# Fitting a nanobody to ketosteroid isomerase

Let us begin with a lysine. It sat on a strand of our target, ketosteroid isomerase from Bradyrhizobium, where it met acidic side chains from the binder, a 124-residue nanobody. The structures and binding effects we will follow all came from a model, and experiments might tell a different story.

The target sequence: MAPLPLANTEIVQFFRAWLDTFSGYVREVDYASARPLFHPDVLAFGTHNDVIPGLDQWVSSQWNNVWPKTTDFRFVFDQVTILASPDGTMATVVAPWTSTGYHPDGSSFPRPGRATMVFSKNRDGWLCVHSHMSLNRGVPQASHANRPVKAW

The starting nanobody: EVQLLESGGGEVQPGGSLRLSCAASGFTISDYQMSWYRQAPGKQREWVSTIFNSRVTLYAESVKGRFTISRDNAKNTLYLQMSSLRAEDTAVYYCATDGPDGSSTSGGGSDKYWGQGTLVTVKP

A model of the two together, with the target as the first chain:
């Protein structure tokens, strides 16, 4: 049985930095800074959506319904696994994450989830081409914070 | 022909600063992700920093807050500003990119085009 195609140290270091940077943009509600991390035709699943084709639609229909309404988005780095194709041109990040959700009365609740993110490396460098986000079992879908969007 | 040429290495005291340059020819650096790597004697090469064509930057944890990657599009030159240097930063530093040919040839996290490297020595 061949072992899992674990990414080498350089790819792991790169994607841990990618995840940390992306999570910062989520916490700041900074869509403009996050957009270049993704292919413009990225395919996405949100926490409660069908396939969302394209970055613009994903921002308007998912990011804008989640990022301003939650806080403290962070990946659980000691549980992150990064797989890579043998030629190093595709990578998959398997990453649990945490955040804070809010009830309508303003009380908070833990809002953990997990991500599968797929990256392609070509002449434009590494870009995320697919993101699948899901909440852990039993976590409420809705969250009711109201933070301003820093940049679109 | 794609070429990358690093310069700016040298000896420096702990806590000191250096700026590395990577002059590129044969392609426009602002169209591609550009990276710095380093390799200390007897160690595996490690990734240091990447700048996206959008100017988004990423840093390895070991250098975050001390190193700044940048580029000058008019000069087609990539930079690494290093500050608060430590003995463990001693290494040959390389700039690298997958570059312009559209080929998907990276293996093991390696970029396709590499410079010759420039040596940085932080004195004990």
């Amino acid at each position: 049985m061949a072992p899992l195609p674990l990414a080498n140290t350089e790819i792991v270091q790169f994607f841990r930095a990618w995840l940390d940077t992306f999570s910062g943009y989520v916490r700041e509600v900074d869509y403009a800074s996050a957009r270049p991390l993704f292919h413009p035709d990225v395919l996405a699943f949100g926490t409660h959506n069908d396939v969302i084709p394209g970055l613009d639609q994903w921002v308007s229909s998912q990011w804008n319904n989640v990022w301003p309404k939650t806080t403290d988005f962070r990946f659980v780095f000691d549980q992150v696994t990064i797989l890579a194709s043998p030629d190093g041109t595709m990578a998959t990040v398997v990453a649990p994450w945490t955040s804070t959700g809010y009830h309508p009365d303003g009380s908070s609740f833990p809002r953990p989830g997990r991500a599968t993110m797929v990256f392609s490396k070509n002449r434009d460098g590494w870009l995320c081409v697919h993101s699948h986000m899901s909440l852990n079992r039993g976590v409420p879908q809705a969250s009711h914070a109201n933070r301003p969007v820093k940049a679109w | 022909e794609v070429q990358l040429l690093e310069s700016g290495g040298g000896e420096v005291q702990p806590g000191g600063s250096l700026r590395l340059s990577c002059a590129a020819s044969g392609f426009t650096i602002s169209d591609y992700q550009m990276s710095w790597y380093r390799q200390a004697p007897g160690k595996q090469r490690e990734w240091v920093s990447t700048i996206f064509n959008s100017r988004v930057t990423l840093y390895a944890e070991s250098v975050k807050g001390r190193f700044t990657i940048s580029r000058d599009n008019a000069k087609n030159t990539l930079y690494l500003q290093m500050s608060s240097l430590r003995a463990e930063d001693t290494a040959v530093y390389y700039c690298a990119t997958d570059g312009p040919d559209g080929s998907s040839t990276s293996g093991g996290g390696s970029d396709k085009y590499w410079g010759q490297g420039t040596l940085v020595t932080v004195k004990p």

Numbering runs sequentially along each chain, without an antibody scheme. That lysine, target K121, formed salt bridges with D98 and D111 in the binder's CDR3. Nearby, CDR1 lay against target residues R123 to W126, while CDR2 and the framework covered a helical surface. Each trial made one substitution in the best design so far, the incumbent.

## Trial 1: F52->L

In the F52->L variant, the binder's predicted hold on the target was far weaker. F52, in CDR2, had rested against target L37, and with leucine the model found no reliable binding arrangement. Leucine is hydrophobic too, so the size or flat face of the ring probably mattered.

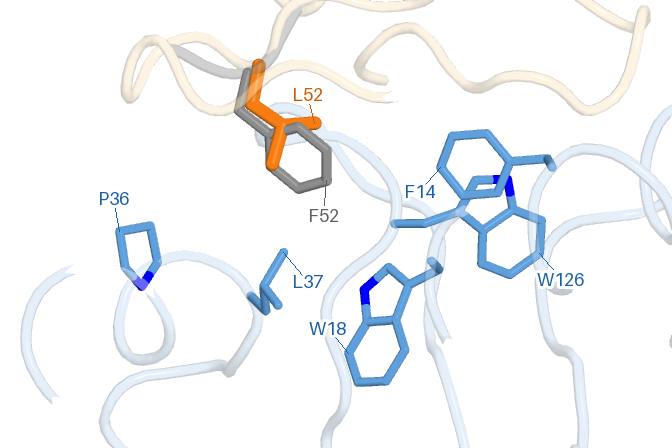
F52->L, with the old side chain in gray, the new one in orange, and target F14, W18, P36, L37 and W126 in blue. Throughout, dashed lines are the polar contacts of just the one model drawn; some don't hold up in repeat predictions, and the text doesn't count them.

## Trial 2: K112->L

K112->L was predicted to be a large setback. This CDR3 lysine had no lasting contact with the target, yet without it the binder could not be placed with confidence. The contacts did not explain the loss.

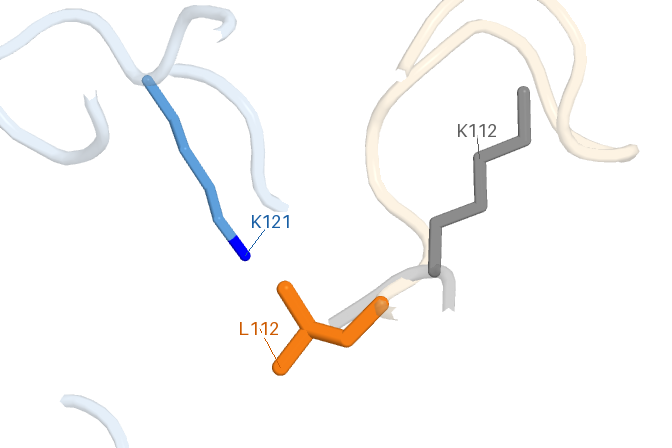
K112->L, shown with target K121.

## Trial 3: G102->W

Our note on G102->W read: expected to bind about as before. The CDR3 glycine had only grazed target R123, whereas tryptophan lay against both N122 and R123. The added contact brought no clear benefit, and the starting design remained the incumbent.

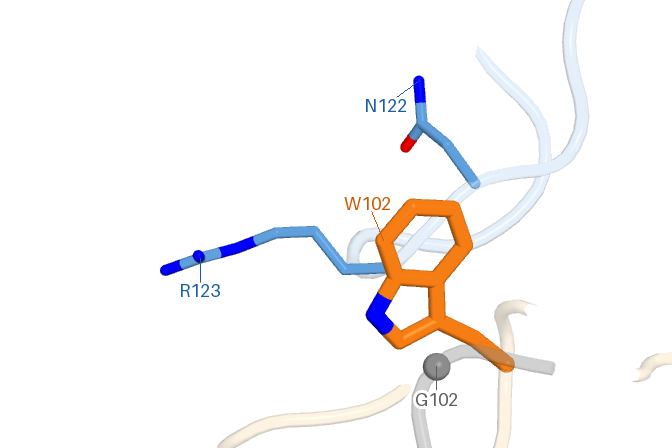
G102->W beside target N122 and R123, with the old binder laid onto the new pose.

## Trial 4: Q33->I

The model suggested that Q33->I left affinity far lower than before. Q33, in CDR1, had nestled against target D124 and G125 and hydrogen-bonded to the backbone of W126. An isoleucine side chain cannot make that bond, which may be why no dependable pose emerged.

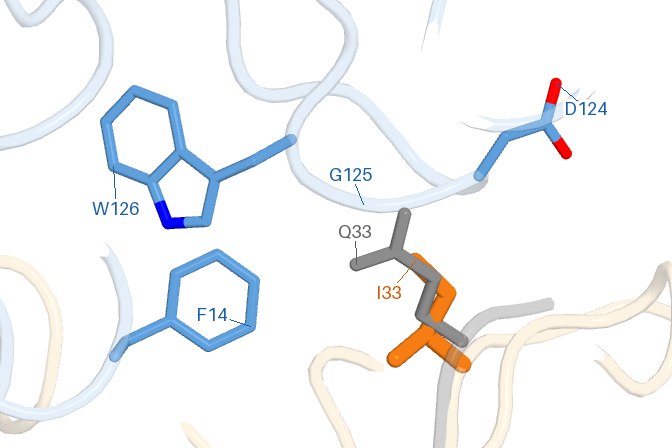
Q33->I among target F14, D124, G125 and W126.

## Trial 5: G109->Q

The G109->Q variant was one to drop, with weaker predicted binding. G109, in CDR3, had brushed target N8, E10, I11 and K121. Glutamine made a hydrogen bond to E10, as did binder Y37.

But look at what happened around it. Binder R45 and D111 lost their salt bridges to target E10 and K121, respectively, and binder G108 lost its backbone hydrogen bond to target N8. Like charges also came together: binder E61 near target D20, and binder K112 near target K121. The local gain apparently came with a costly shift of the wider interface.

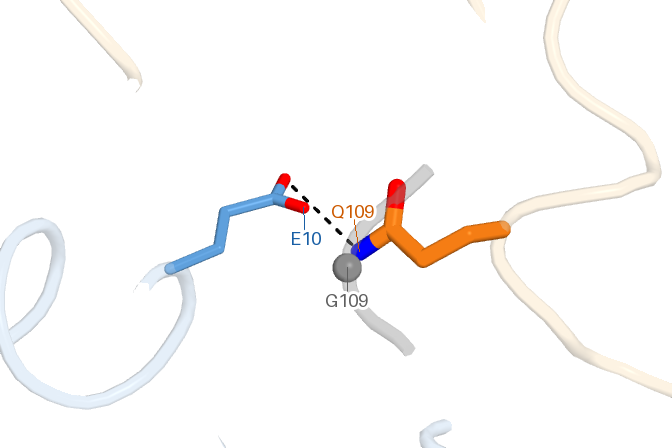
G109->Q beside target E10, with the old binder laid onto the new pose.

## Trial 6: S104->Y

Built from the incumbent, the S104->Y variant was computed to be much the weaker binder. The CDR3 serine had only skimmed target T89, and tyrosine left the pose uncertain. Perhaps the loop had no room for a ring here, though so faint a contact told us little.

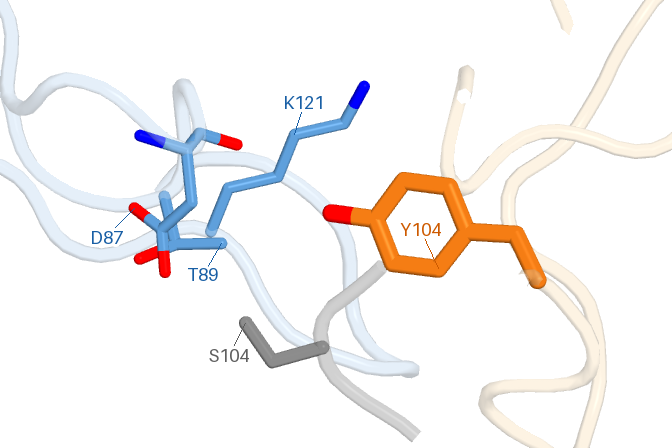
S104->Y near target D87, T89 and K121, with the variant laid onto the earlier design's pose.

## Trial 7: G109->H

With G109->H, the binder's modelled grip was weaker. Glycine's light contacts around target N8 and I11 gave way to a complex the model could not settle. Since glutamine had also fared worse, this position may need glycine's small size or backbone freedom.

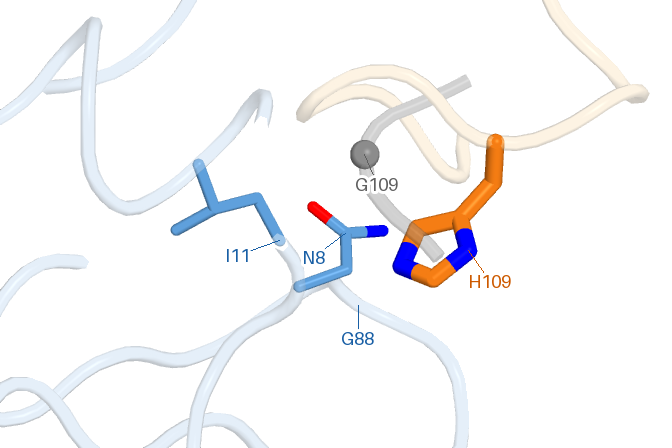
G109->H with target N8, I11 and G88.

## Trial 8: D111->F

D111->F was likely a setback, by the model's account. It removed a CDR3 carboxylate that had paired with target K121, and no trustworthy pose remained. The lost charge pairing was the simplest explanation, although the added bulk might have contributed.

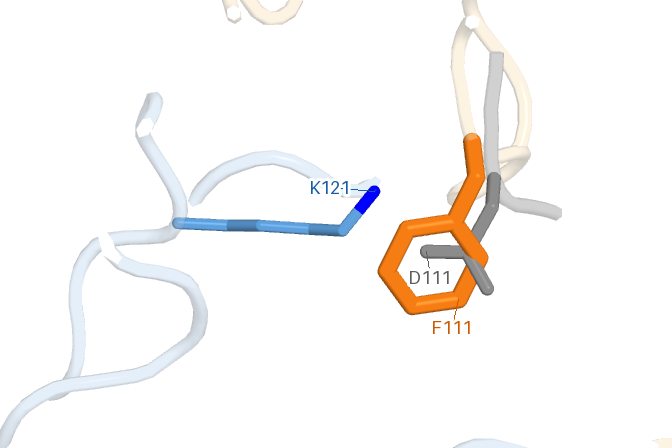
D111->F, shown with target K121.

## Trial 9: V56->L

The verdict on V56->L was far worse predicted binding. V56, in CDR2, had sat against target P36, while the leucine variant had no well-defined placement. Leucine reaches farther and branches later than valine, so this spot may suit only a compact shape.

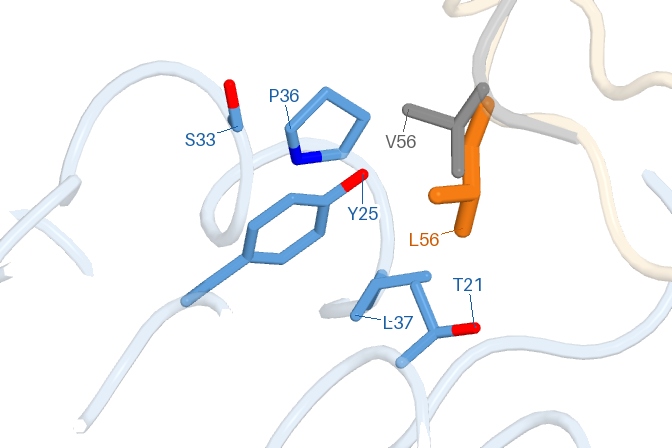
V56->L among target T21, Y25, S33, P36 and L37, with the variant laid onto the earlier design's pose.

## Trial 10: Q33->V

The model indicated that Q33->V left affinity much lower. As with isoleucine, glutamine's contacts along target D124 to W126 were replaced by an unreliable pose. Making the hydrophobic side chain smaller had not helped, which pointed to a need for glutamine's reach or polar tip.

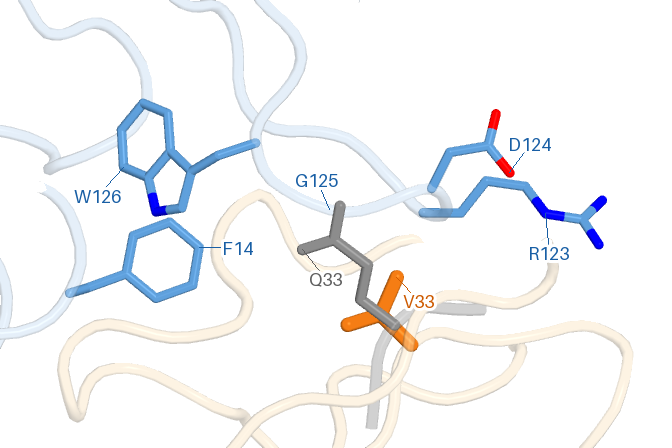
Q33->V with target F14 and R123 to W126.

## Trial 11: S106->N

The S106->N variant was a keeper, predicted to bind better. This CDR3 serine had lightly touched target D87, G88 and T89, and asparagine merely grazed D87. Those contacts did not account for the gain, although an effect on loop shape was conceivable. The variant became the incumbent.

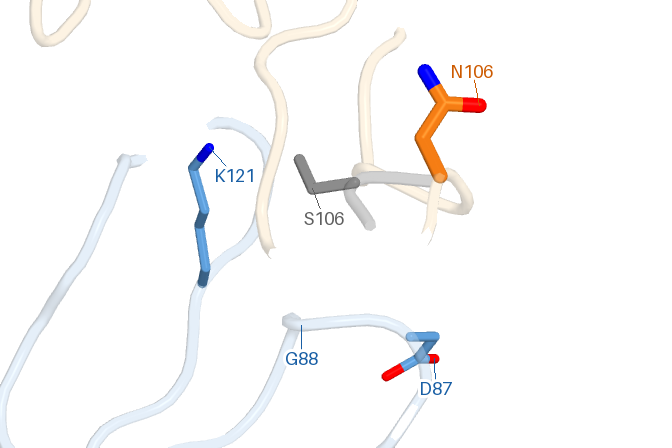
S106->N near target D87, G88 and K121.

## Trial 12: N106->Y

Made from that new incumbent, the N106->Y variant was the weaker binder in the prediction. Tyrosine gave up the faint touch on target D87 and found no steady partner. In the framework, binder W47 lost its backbone hydrogen bond to target Q13, suggesting that the effect spread beyond the loop. N106 stayed.

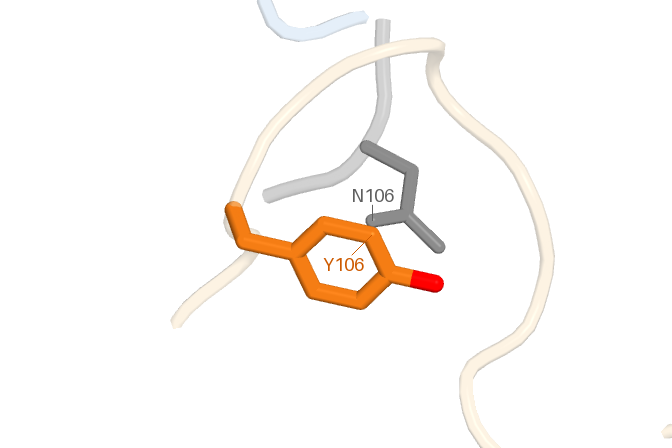
N106->Y, with the old binder laid onto the new pose and no target residue close enough to draw.

## Trial 13: F52->Y

In the F52->Y variant, the computed hold on the target was stronger. Tyrosine kept phenylalanine's contact with target L37, added one with L127, and hydrogen-bonded to W18 and the backbone of W126.

Recall that leucine had taken the ring away. Tyrosine preserved it and supplied a hydroxyl, which plausibly satisfied polar groups at the edge of a hydrophobic patch. Y52 was carried forward with N106.

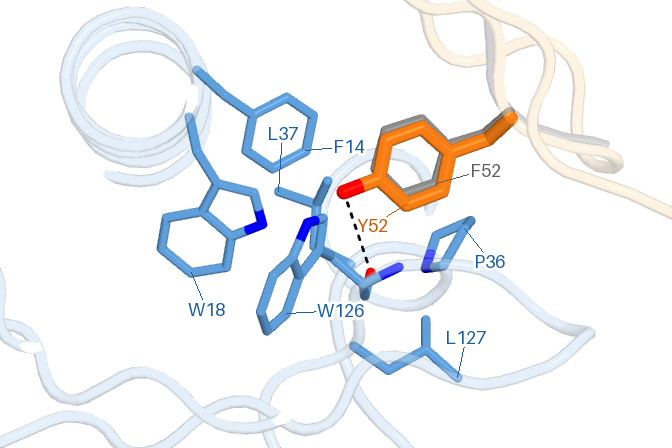
F52->Y among target F14, W18, P36, L37, W126 and L127.

## Trial 14: D98->N

D98->N was predicted to be an improvement. By this stage, D98 in CDR3 simply leaned on target K121, without its original salt bridge. Asparagine lay against target N122 instead and hydrogen-bonded to its backbone. Elsewhere, binder Y52 gained contact with target P36, binder G102 made a backbone-to-backbone hydrogen bond with target R123, and the backbone of binder G109 bonded to target K121.

An amide can donate a hydrogen bond where a carboxylate cannot, so trading away an unpaired charge may have let the loop seat better. N98 joined the incumbent.

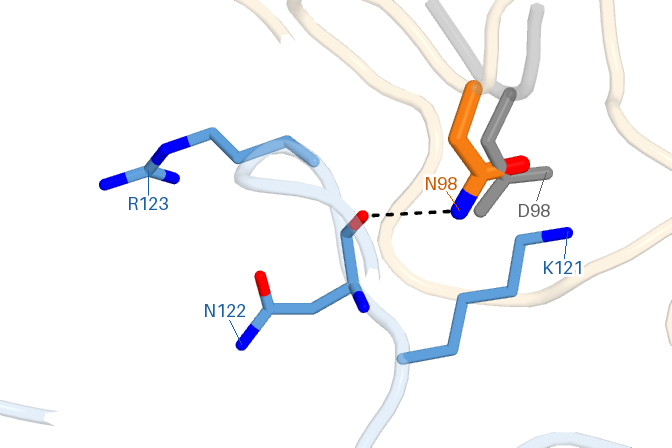
D98->N beside target K121, N122 and R123.

## Trial 15: G102->S

For G102->S, the note read: no real change in expected binding. Serine lost glycine's backbone bond to target R123 and made no stable contact, while binder Q33 stopped resting against target D124. These interactions seemed dispensable, but with nothing gained, G102 stayed.

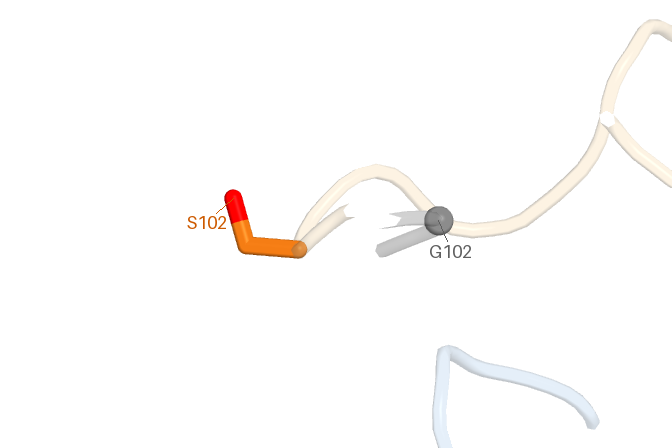
G102->S, with the old binder laid onto the new pose and no target residue near enough to show.

## Trial 16: P100->D

The model suggested that P100->D lowered affinity. At this CDR3 position, proline and aspartate alike barely reached target R123, so the new charge earned no salt bridge. Binder G102 lost its backbone bond to R123, but the previous trial had tolerated that. Proline's rigidity may have been the more important loss, and P100 was retained.

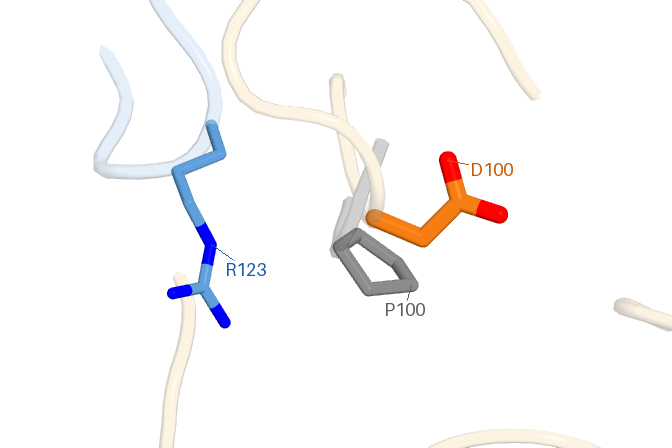
P100->D, shown with target R123.

## Trial 17: G102->N

The G102->N variant, built from the incumbent, was predicted to bind neither appreciably better nor worse. Asparagine rested against target R123 in place of glycine's backbone bond. Tryptophan, serine and asparagine had now all made little difference here, and the incumbent stood.

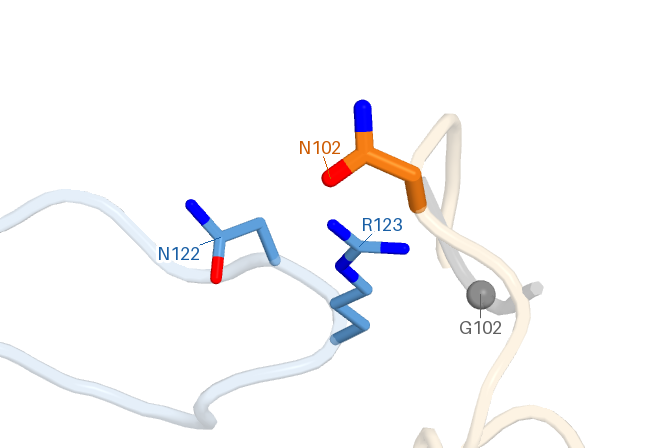
G102->N beside target N122 and R123, with the old binder laid onto the new pose.

## Trial 18: Q33->S

With Q33->S, the binder's predicted hold was weaker. In the incumbent, Q33 hydrogen-bonded to the backbones of target D124 and W126, whereas serine only brushed R123, D124 and G125. Binder Y52 also traded contact with target P36 for L127. Serine was polar but presumably too short to reach, and Q33 stayed.

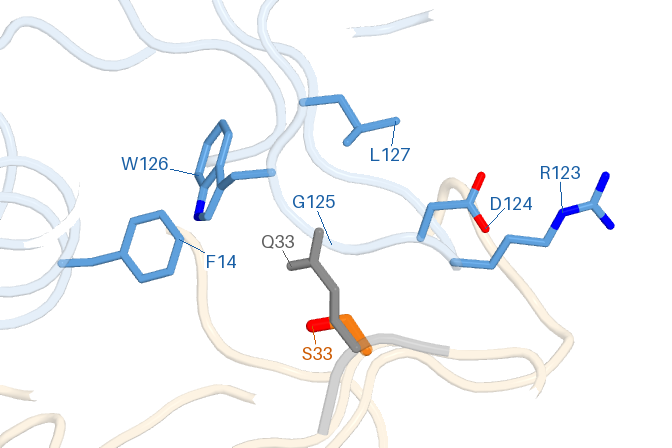
Q33->S with target F14 and R123 to L127.

## S106->N, F52->Y and D98->N together

The best design overall was the one from trial 14. It carried these three substitutions and was predicted to bind far better than the start, with a confidently modelled interface.

Its sequence: EVQLLESGGGEVQPGGSLRLSCAASGFTISDYQMSWYRQAPGKQREWVSTIYNSRVTLYAESVKGRFTISRDNAKNTLYLQMSSLRAEDTAVYYCATNGPDGSSTNGGGSDKYWGQGTLVTVKP

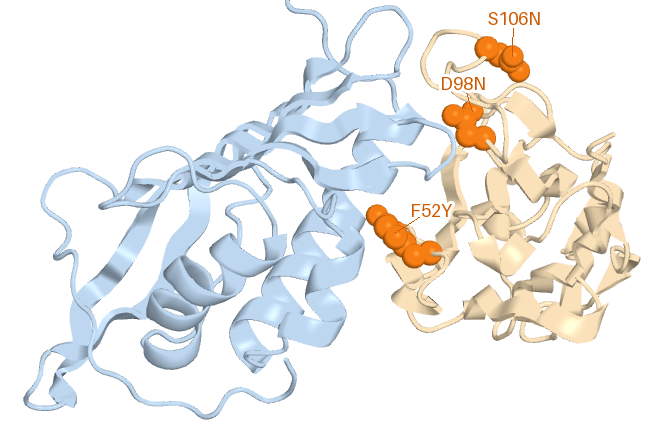
The whole final complex, with the target in pale blue, the binder in pale orange, and binder Y52, N98 and N106 as orange spheres.

So what did this target want from a binder? Along its K121 to W126 stretch, the predictions favored polar groups able to reach the backbone: a long amide at binder position 33, a neutral amide at 98, and a ring with a hydroxyl at 52. They also favored keeping the acid of binder D111 opposite target K121.

On the helices, they favored compact V56 in the binder against target P36. Binder W47 and L58 covered the surface around target F14 and A17, while binder R45 and K64 paired with target E10 and D20, although no trial tested those positions. Within CDR3, the predictions preferred proline at 100, asparagine at 106 and glycine at 109, and were indifferent to the changes tried at 102.

They argued against hydrophobic or short side chains at 33, leucine at 52, 56 or 112, and bulky rings at 104, 106, 109 or 111. A new contact was not enough by itself, so judge each substitution by what it does to the whole interface.